Student: The target is a YecA family protein from an unclassified Bradyrhizobium, possibly one domain of it.

Target sequence: MPLEELERWLQARVDQHPAATNLPMLDGYVAAIVAGPVSMSPLDWICPLLAIDADAFNHGGTPEFAAISAVALRHNDISNTLSTAPDRFAPMHRRKPSGDVDPRPWCQGFYAAMRLKLLA

Starting nanobody, numbered sequentially: QVQLQESGGGLVQAGGSLRLSCAASGRTIEFYTVGWFRQAPGKEREFVAAIKVLTGSTKYVDSVKGRFTISRDNSKNTVYLEMNSLKPEDTAVYYCGAELSLEYVGISEDDYDYWGQGTQVTVSS

Computed backbone of the complex, before any changes:
């Protein structure tokens, strides 16, 4: 699933309360999972992120499976970047109408994941 | 539940080659780490090689580097171990294990939740 399609998919499912409703928020959440000291099962952090059932991991050819794949690929990309070339890490920030970066959605996602890891 | 079945074992002369298969059913293994372990008579089960199925990232024990290659075919829900330049020391029952994991490649049998029944590899001198 391309990232633009993933964002639209998340926005269409806001009533199901995913932990992220846009790409900056999703990216901040995933970055916190990578950066945190505690290893978590993908079920424990992806299911609340996307508001999906664990069984979605088992059924190829669904929108849920495609969303999981996009999240997992971004997770592994961030992990590889931070371990090999951390100065190249590029957060997915939204820009304001002024053209300035709006860091708040990314930080909101990061904080949501940090709260999740503290409870683990 | 994911079910794993190994195949491709047999008797081979030293210096020969074999290709093991780990066929998975019941679940797609795309988000799994799949590992090969081996157990020689009278020894504990030891790590051989593993692959993160999603990315293709691999890890090998030093004694098999350059001789063994782990790979996957997602269309067949299968992981392979190509074993070249086989030595009598490679004689063992080979097991594949699987765990739902995106980042960590486990080198301990305790890191894996699902196991096949094993396939015998015998390398004669």
């Amino acid at each position: 699933m391309p990232l633009e399609e993933l964002e639209r998919w998340l926005q269409a499912r806001v009533d199901q309360h995913p932990a992220a409703t846009n790409l900056p928020m999703l990216d901040g959440y995933v970055a916190a999972i990578v950066a945190g000291p505690v290893s978590m099962s993908p079920l424990d952090w992806i299911c609340p992120l996307l508001a999906i059932d664990a069984d979605a991991f088992n059924h190829g050819g669904t929108p849920e499976f495609a969303a999981i794949s996009a999240v997992a690929l971004r997770h592994n990309d961030i992990s590889n970047t931070l371990s090999t070339a951390p100065d190249r890490f590029a957060p997915m920030h939204r820009r304001k109408p002024s053209g300035d970066v709006d860091p708040r959605p990314w930080c909101q996602g990061f904080y949501a994941a940090m709260r999740l890891k503290l409870l683990a | 539940q994911v079910q794993l079945q190994e195949s491709g074992g047999g008797l081979v002369q030293a210096g020969g080659s074999l290709r093991l298969s780990c066929a998975a059913s019941g679940r797609t293994i795309e988000f799994y780490t799949v590992g090969w372990f081996r157990q020689a008579p009278g020894k504990e089960r030891e790590f051989v090689a593993a692959i993160k199925v999603l990315t293709g990232s691999t890890k090998y024990v030093d004694s098999v580097k350059g001789r063994f290659t782990i790979s996957r075919d997602n269309s067949k829900n299968t992981v392979y171990l190509e074993m070249n330049s086989l030595k009598p020391e490679d004689t063992a029952v080979y097991y594949c294990g699987a765990e739902l994991s995106l980042e960590y490649v486990g080198i301990s049998e305790d890191d894996y939740d699902y196991w096949g029944q094993g396939t015998q590899v015998t390398v004669s001198s």

Tutor: All structures and binding effects here are computed predictions, not experimental measurements.

Student: What does L100F+L102I do in the first round?

Tutor: It ranks far lower than the start. In the binder's CDR3, L100 packs against target P42 and L43, and L102 against target P42, W45 and A72. With one leucine enlarged and the other branched differently, no reliable pose emerges. Neither mutation can be blamed individually.

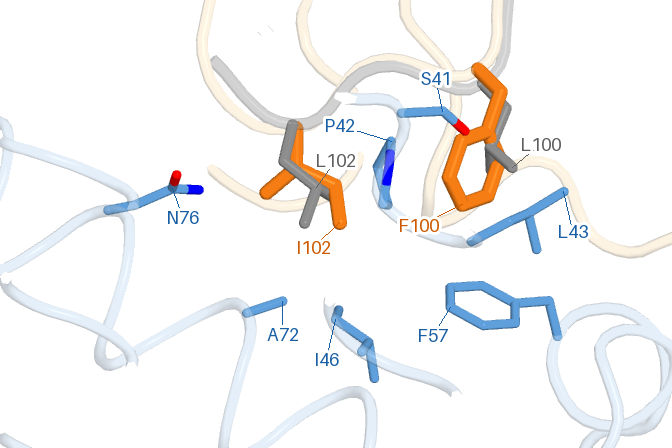
L100F+L102I overlaid on the earlier pose near target P42, L43 and A72, with old side chains gray, new ones orange and target residues blue. In every panel, a dashed line is a polar contact in that particular model; the text goes by what most predictions agree on, which may be fewer bonds.

Student: What about E30S+L102I?

Tutor: Predicted affinity falls sharply, and the binding position is uncertain. E30, in CDR1, lies against target F65, which a short serine might not reach. Both pairs so far include L102I, but neither isolates it.

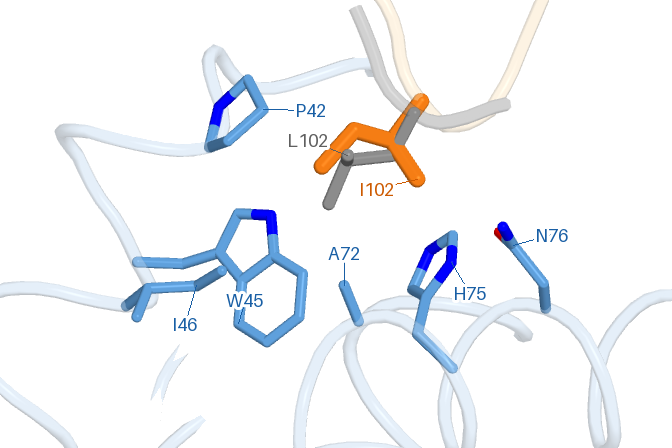
L102I overlaid on the earlier pose near target P42, W45 and A72.

Student: And T55D+L102Y?

Tutor: The calculation strongly disfavors it. T55, in CDR2, rests against target N76. Aspartate adds a charge there, while tyrosine brings a large ring to leucine's site. Either could interfere, but there is no dependable pose to show how.

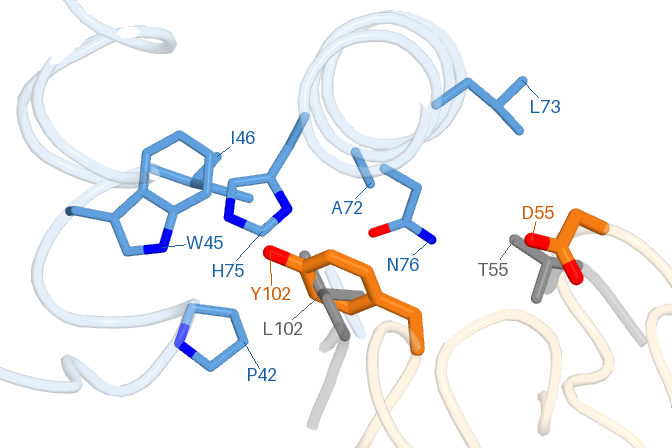
T55D+L102Y with target W45, A72 and N76.

Student: How does F31G+Y32W fare?

Tutor: It is expected to hurt badly. The binder's F31 nestles among target F57, F65, I68, S69 and A72, whereas Y32 has no steady contact. The variant cannot be placed confidently. Glycine probably leaves that greasy patch uncovered, though the tryptophan may contribute too.

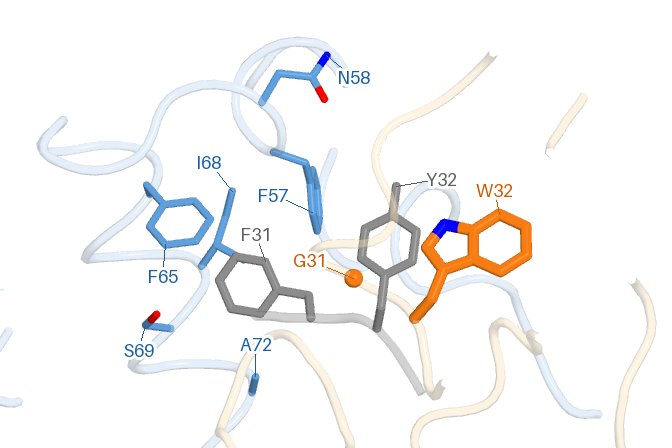
F31G+Y32W with target F57, F65 and I68.

Student: What happens with L100F alone?

Tutor: It ranks lower, without a trustworthy pose. Phenylalanine is hydrophobic like leucine, so its broad, rigid shape may be what suits the surface at target P42 and L43 less well.

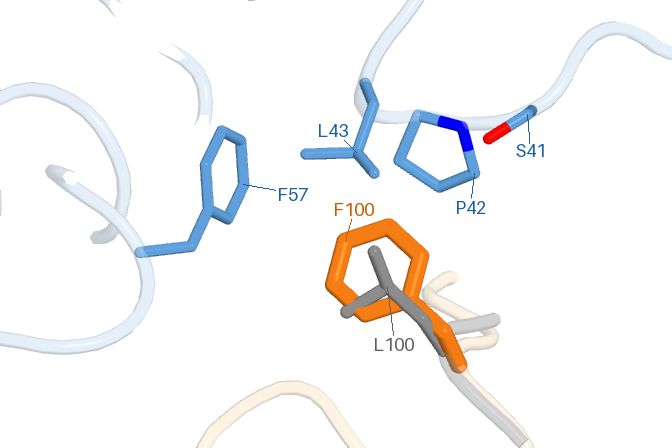
L100F with target P42, L43 and F57.

Student: And T28F+S101W?

Tutor: The pair is predicted to destabilize the complex severely. The binder's T28 only grazes target F57, N58 and F65, and its S101 just brushes P42. No convincing pose remains, so these light contacts may not offer room for large rings.

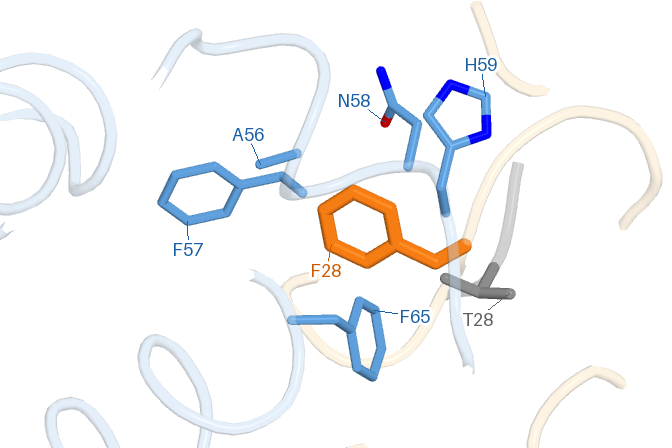
T28F overlaid on the earlier pose near target F57, N58 and F65.

Student: What does L102K do?

Tutor: Predicted affinity drops steeply, and the pose is unresolved. Lysine would put a charge where leucine meets the nonpolar target residues P42, W45 and A72. Shielding a charge from water is costly, which is a likely explanation.

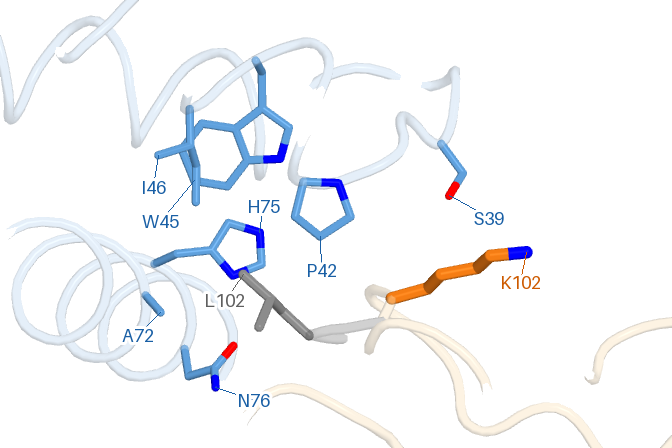
L102K overlaid on the earlier pose near target P42, W45 and A72.

Student: And L102M?

Tutor: It is disfavored, though less severely than lysine, and also lacks a reliable pose. Methionine is nonpolar but longer and more flexible than leucine, suggesting that this site cares about shape too. The start remains the running best.

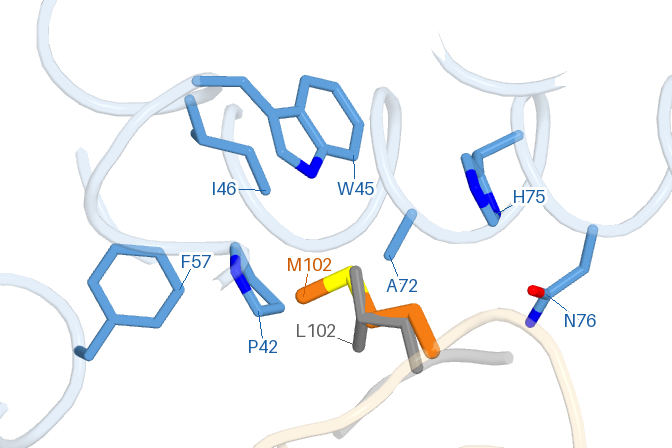
L102M with target P42, W45 and A72.

Student: How about R27F+K52Q?

Tutor: This ranks higher and becomes the running best. In CDR1, F27 packs against target N58 as arginine did, while CDR2 position 52 has no steady contact before or after. Elsewhere, the binder's Y32 gains a hydrogen bond to N58, and the L102 backbone gains one to target N76. The binder's E103 loses its bond to target H75. Removing two positive charges may let the loops settle differently, but the credit cannot be divided between the mutations.

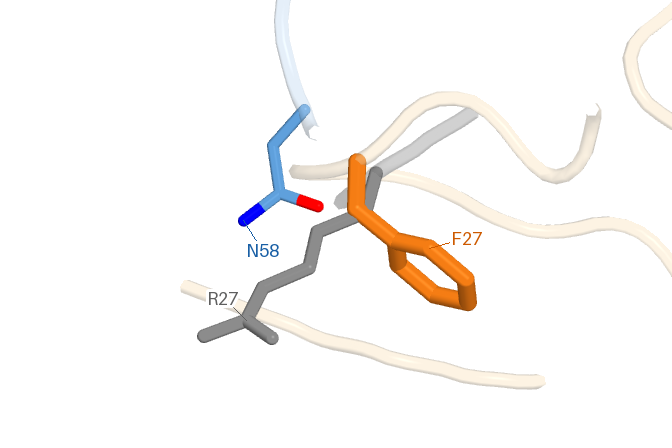
R27F with target N58.

Student: What does L100F do on that background?

Tutor: It ranks far below the running best. Leucine's packing on target P42 and L43 gives way to an uncertain pose, again suggesting that the ring fits poorly.

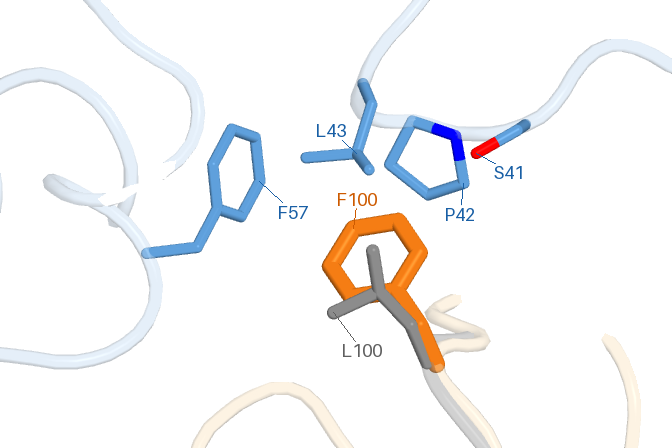
L100F overlaid on the earlier pose near target P42, L43 and F57.

Student: And L102I, added to R27F+K52Q?

Tutor: Predicted affinity rises greatly, making this the running best. Isoleucine keeps leucine's contacts with target P42, W45 and A72, retains the backbone hydrogen bond to N76, and adds packing against H75. It is the same size as leucine but branches nearer the backbone, which seems to fill this site better.

The earlier pairs containing L102I had other mutations and lacked R27F+K52Q. Either difference could explain the contrast, so a poorly ranked pair need not rule out both its members.

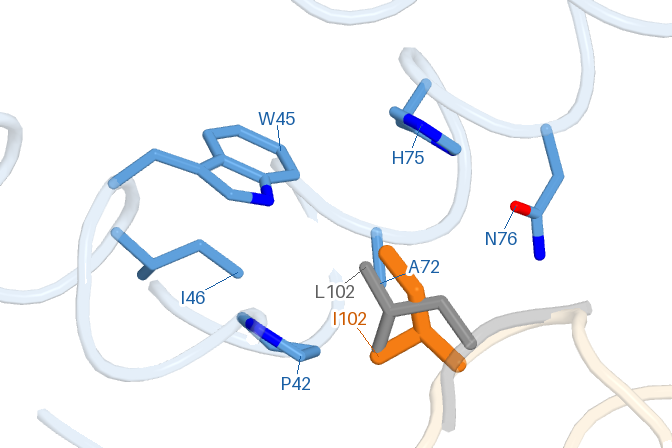
L102I with target P42, W45, A72, H75 and N76.

Student: What comes of T55V+S101Q?

Tutor: The ranking is essentially unchanged, so the pair is not kept. The binder's T55 now only skims target N76, and valine skims both L73 and N76. Glutamine at 101 brushes target P42 as serine did. The binder's L54 gains packing on L73, without evident benefit. Both mutated positions appear peripheral.

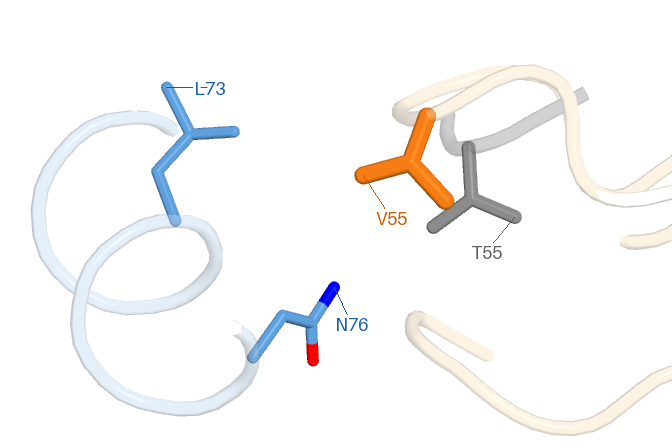
T55V with target L73 and N76.

Student: And L100F with I102 in place?

Tutor: It is expected to hurt. Phenylalanine touches target P42, L43 and F57, just as leucine does in the running best, but CDR1 contacts change. The binder's F27 stops packing on target N58, Y32 loses its hydrogen bond to N58, and T28 loses its backbone-to-backbone bond with it. T28 gains packing and a different backbone hydrogen bond there, and the binder's L54 picks up target L73. The larger ring may nudge the nanobody enough to disturb a neighboring loop.

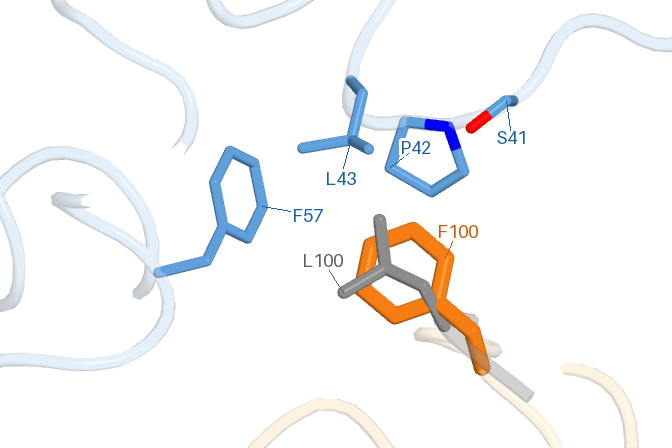
L100F with target P42, L43 and F57.

Student: What about F31Y?

Tutor: The calculation heavily disfavors it, and finds no secure pose. The binder's F31 sits against target F57, F65, I68 and S69. Tyrosine adds only a hydroxyl, but that group may lack space or a hydrogen-bond partner in such a nonpolar spot.

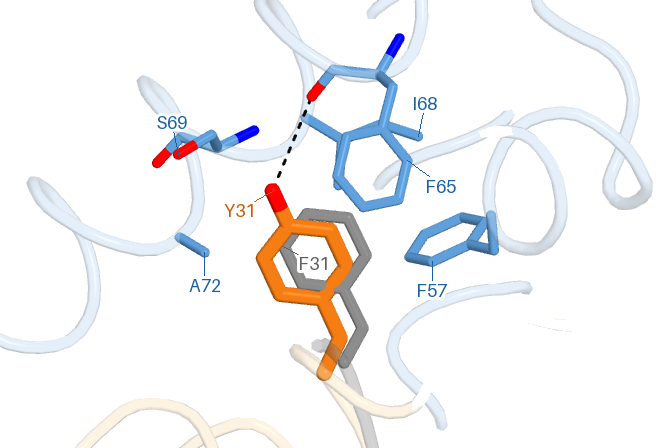
F31Y with target F57, F65, I68 and S69.

Student: How does I102R fare?

Tutor: It ranks much lower, with no dependable placement. Isoleucine's compact fit against target P42, W45, A72 and H75 is traded for a long, charged side chain. As with lysine, both charge and length probably count against it.

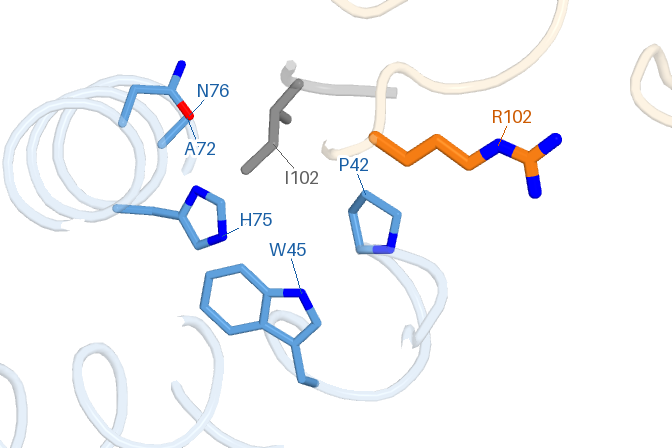
I102R overlaid on the earlier pose near target W45, A72 and H75.

Student: And L100K?

Tutor: Predicted affinity falls. The nanobody takes a different pose, with lysine against target L73 instead of leucine's partners P42, L43 and F57. That nonpolar patch presumably accommodates a charge poorly.

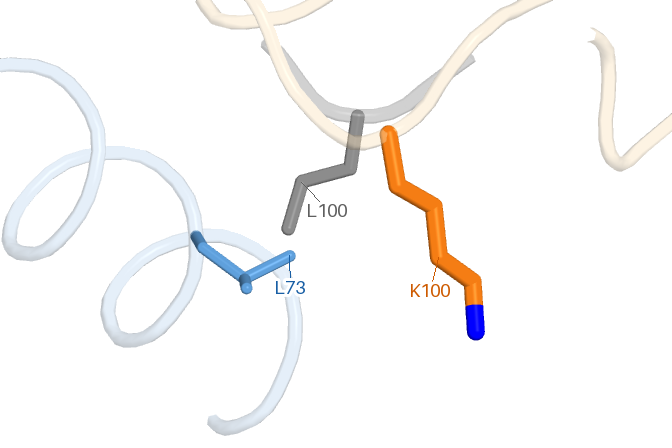
L100K near target L73, with the old binder overlaid on the new pose.

Student: Which design is best overall?

Tutor: The one carrying R27F+K52Q+L102I. It ranks far higher than the start, although its predicted interface is only moderately confident.

Final sequence: QVQLQESGGGLVQAGGSLRLSCAASGFTIEFYTVGWFRQAPGKEREFVAAIQVLTGSTKYVDSVKGRFTISRDNSKNTVYLEMNSLKPEDTAVYYCGAELSIEYVGISEDDYDYWGQGTQVTVSS

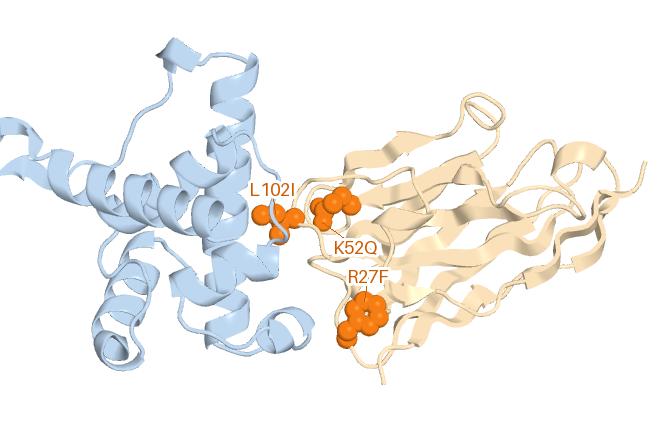
The whole final complex, with the target pale blue, the binder pale orange and side chains that differ from the start as orange spheres.

Student: What does this target want from a binder?

Tutor: The predictions favor three well-fitted hydrophobic side chains: phenylalanine at binder position 31 against target F57, F65 and I68; leucine at 100 against P42, L43 and F57; and isoleucine at 102 against P42, W45, A72 and H75.

Polar contacts surround them. The binder's T28 and Y32 hydrogen-bond to target N58, the I102 backbone to N76, and E103 to S79. The binder's F27 and E30 add packing on target N58 and F65, respectively. F27 and Q52 are supported only as a pair, while positions 55 and 101 tolerate valine and glutamine together.

The calculations argue against positive charge at 100 or 102, phenylalanine at 100, methionine at 102 and tyrosine at 31. At these three positions they favor nonpolar side chains of closely matched shape, and added bulk brings no predicted gain.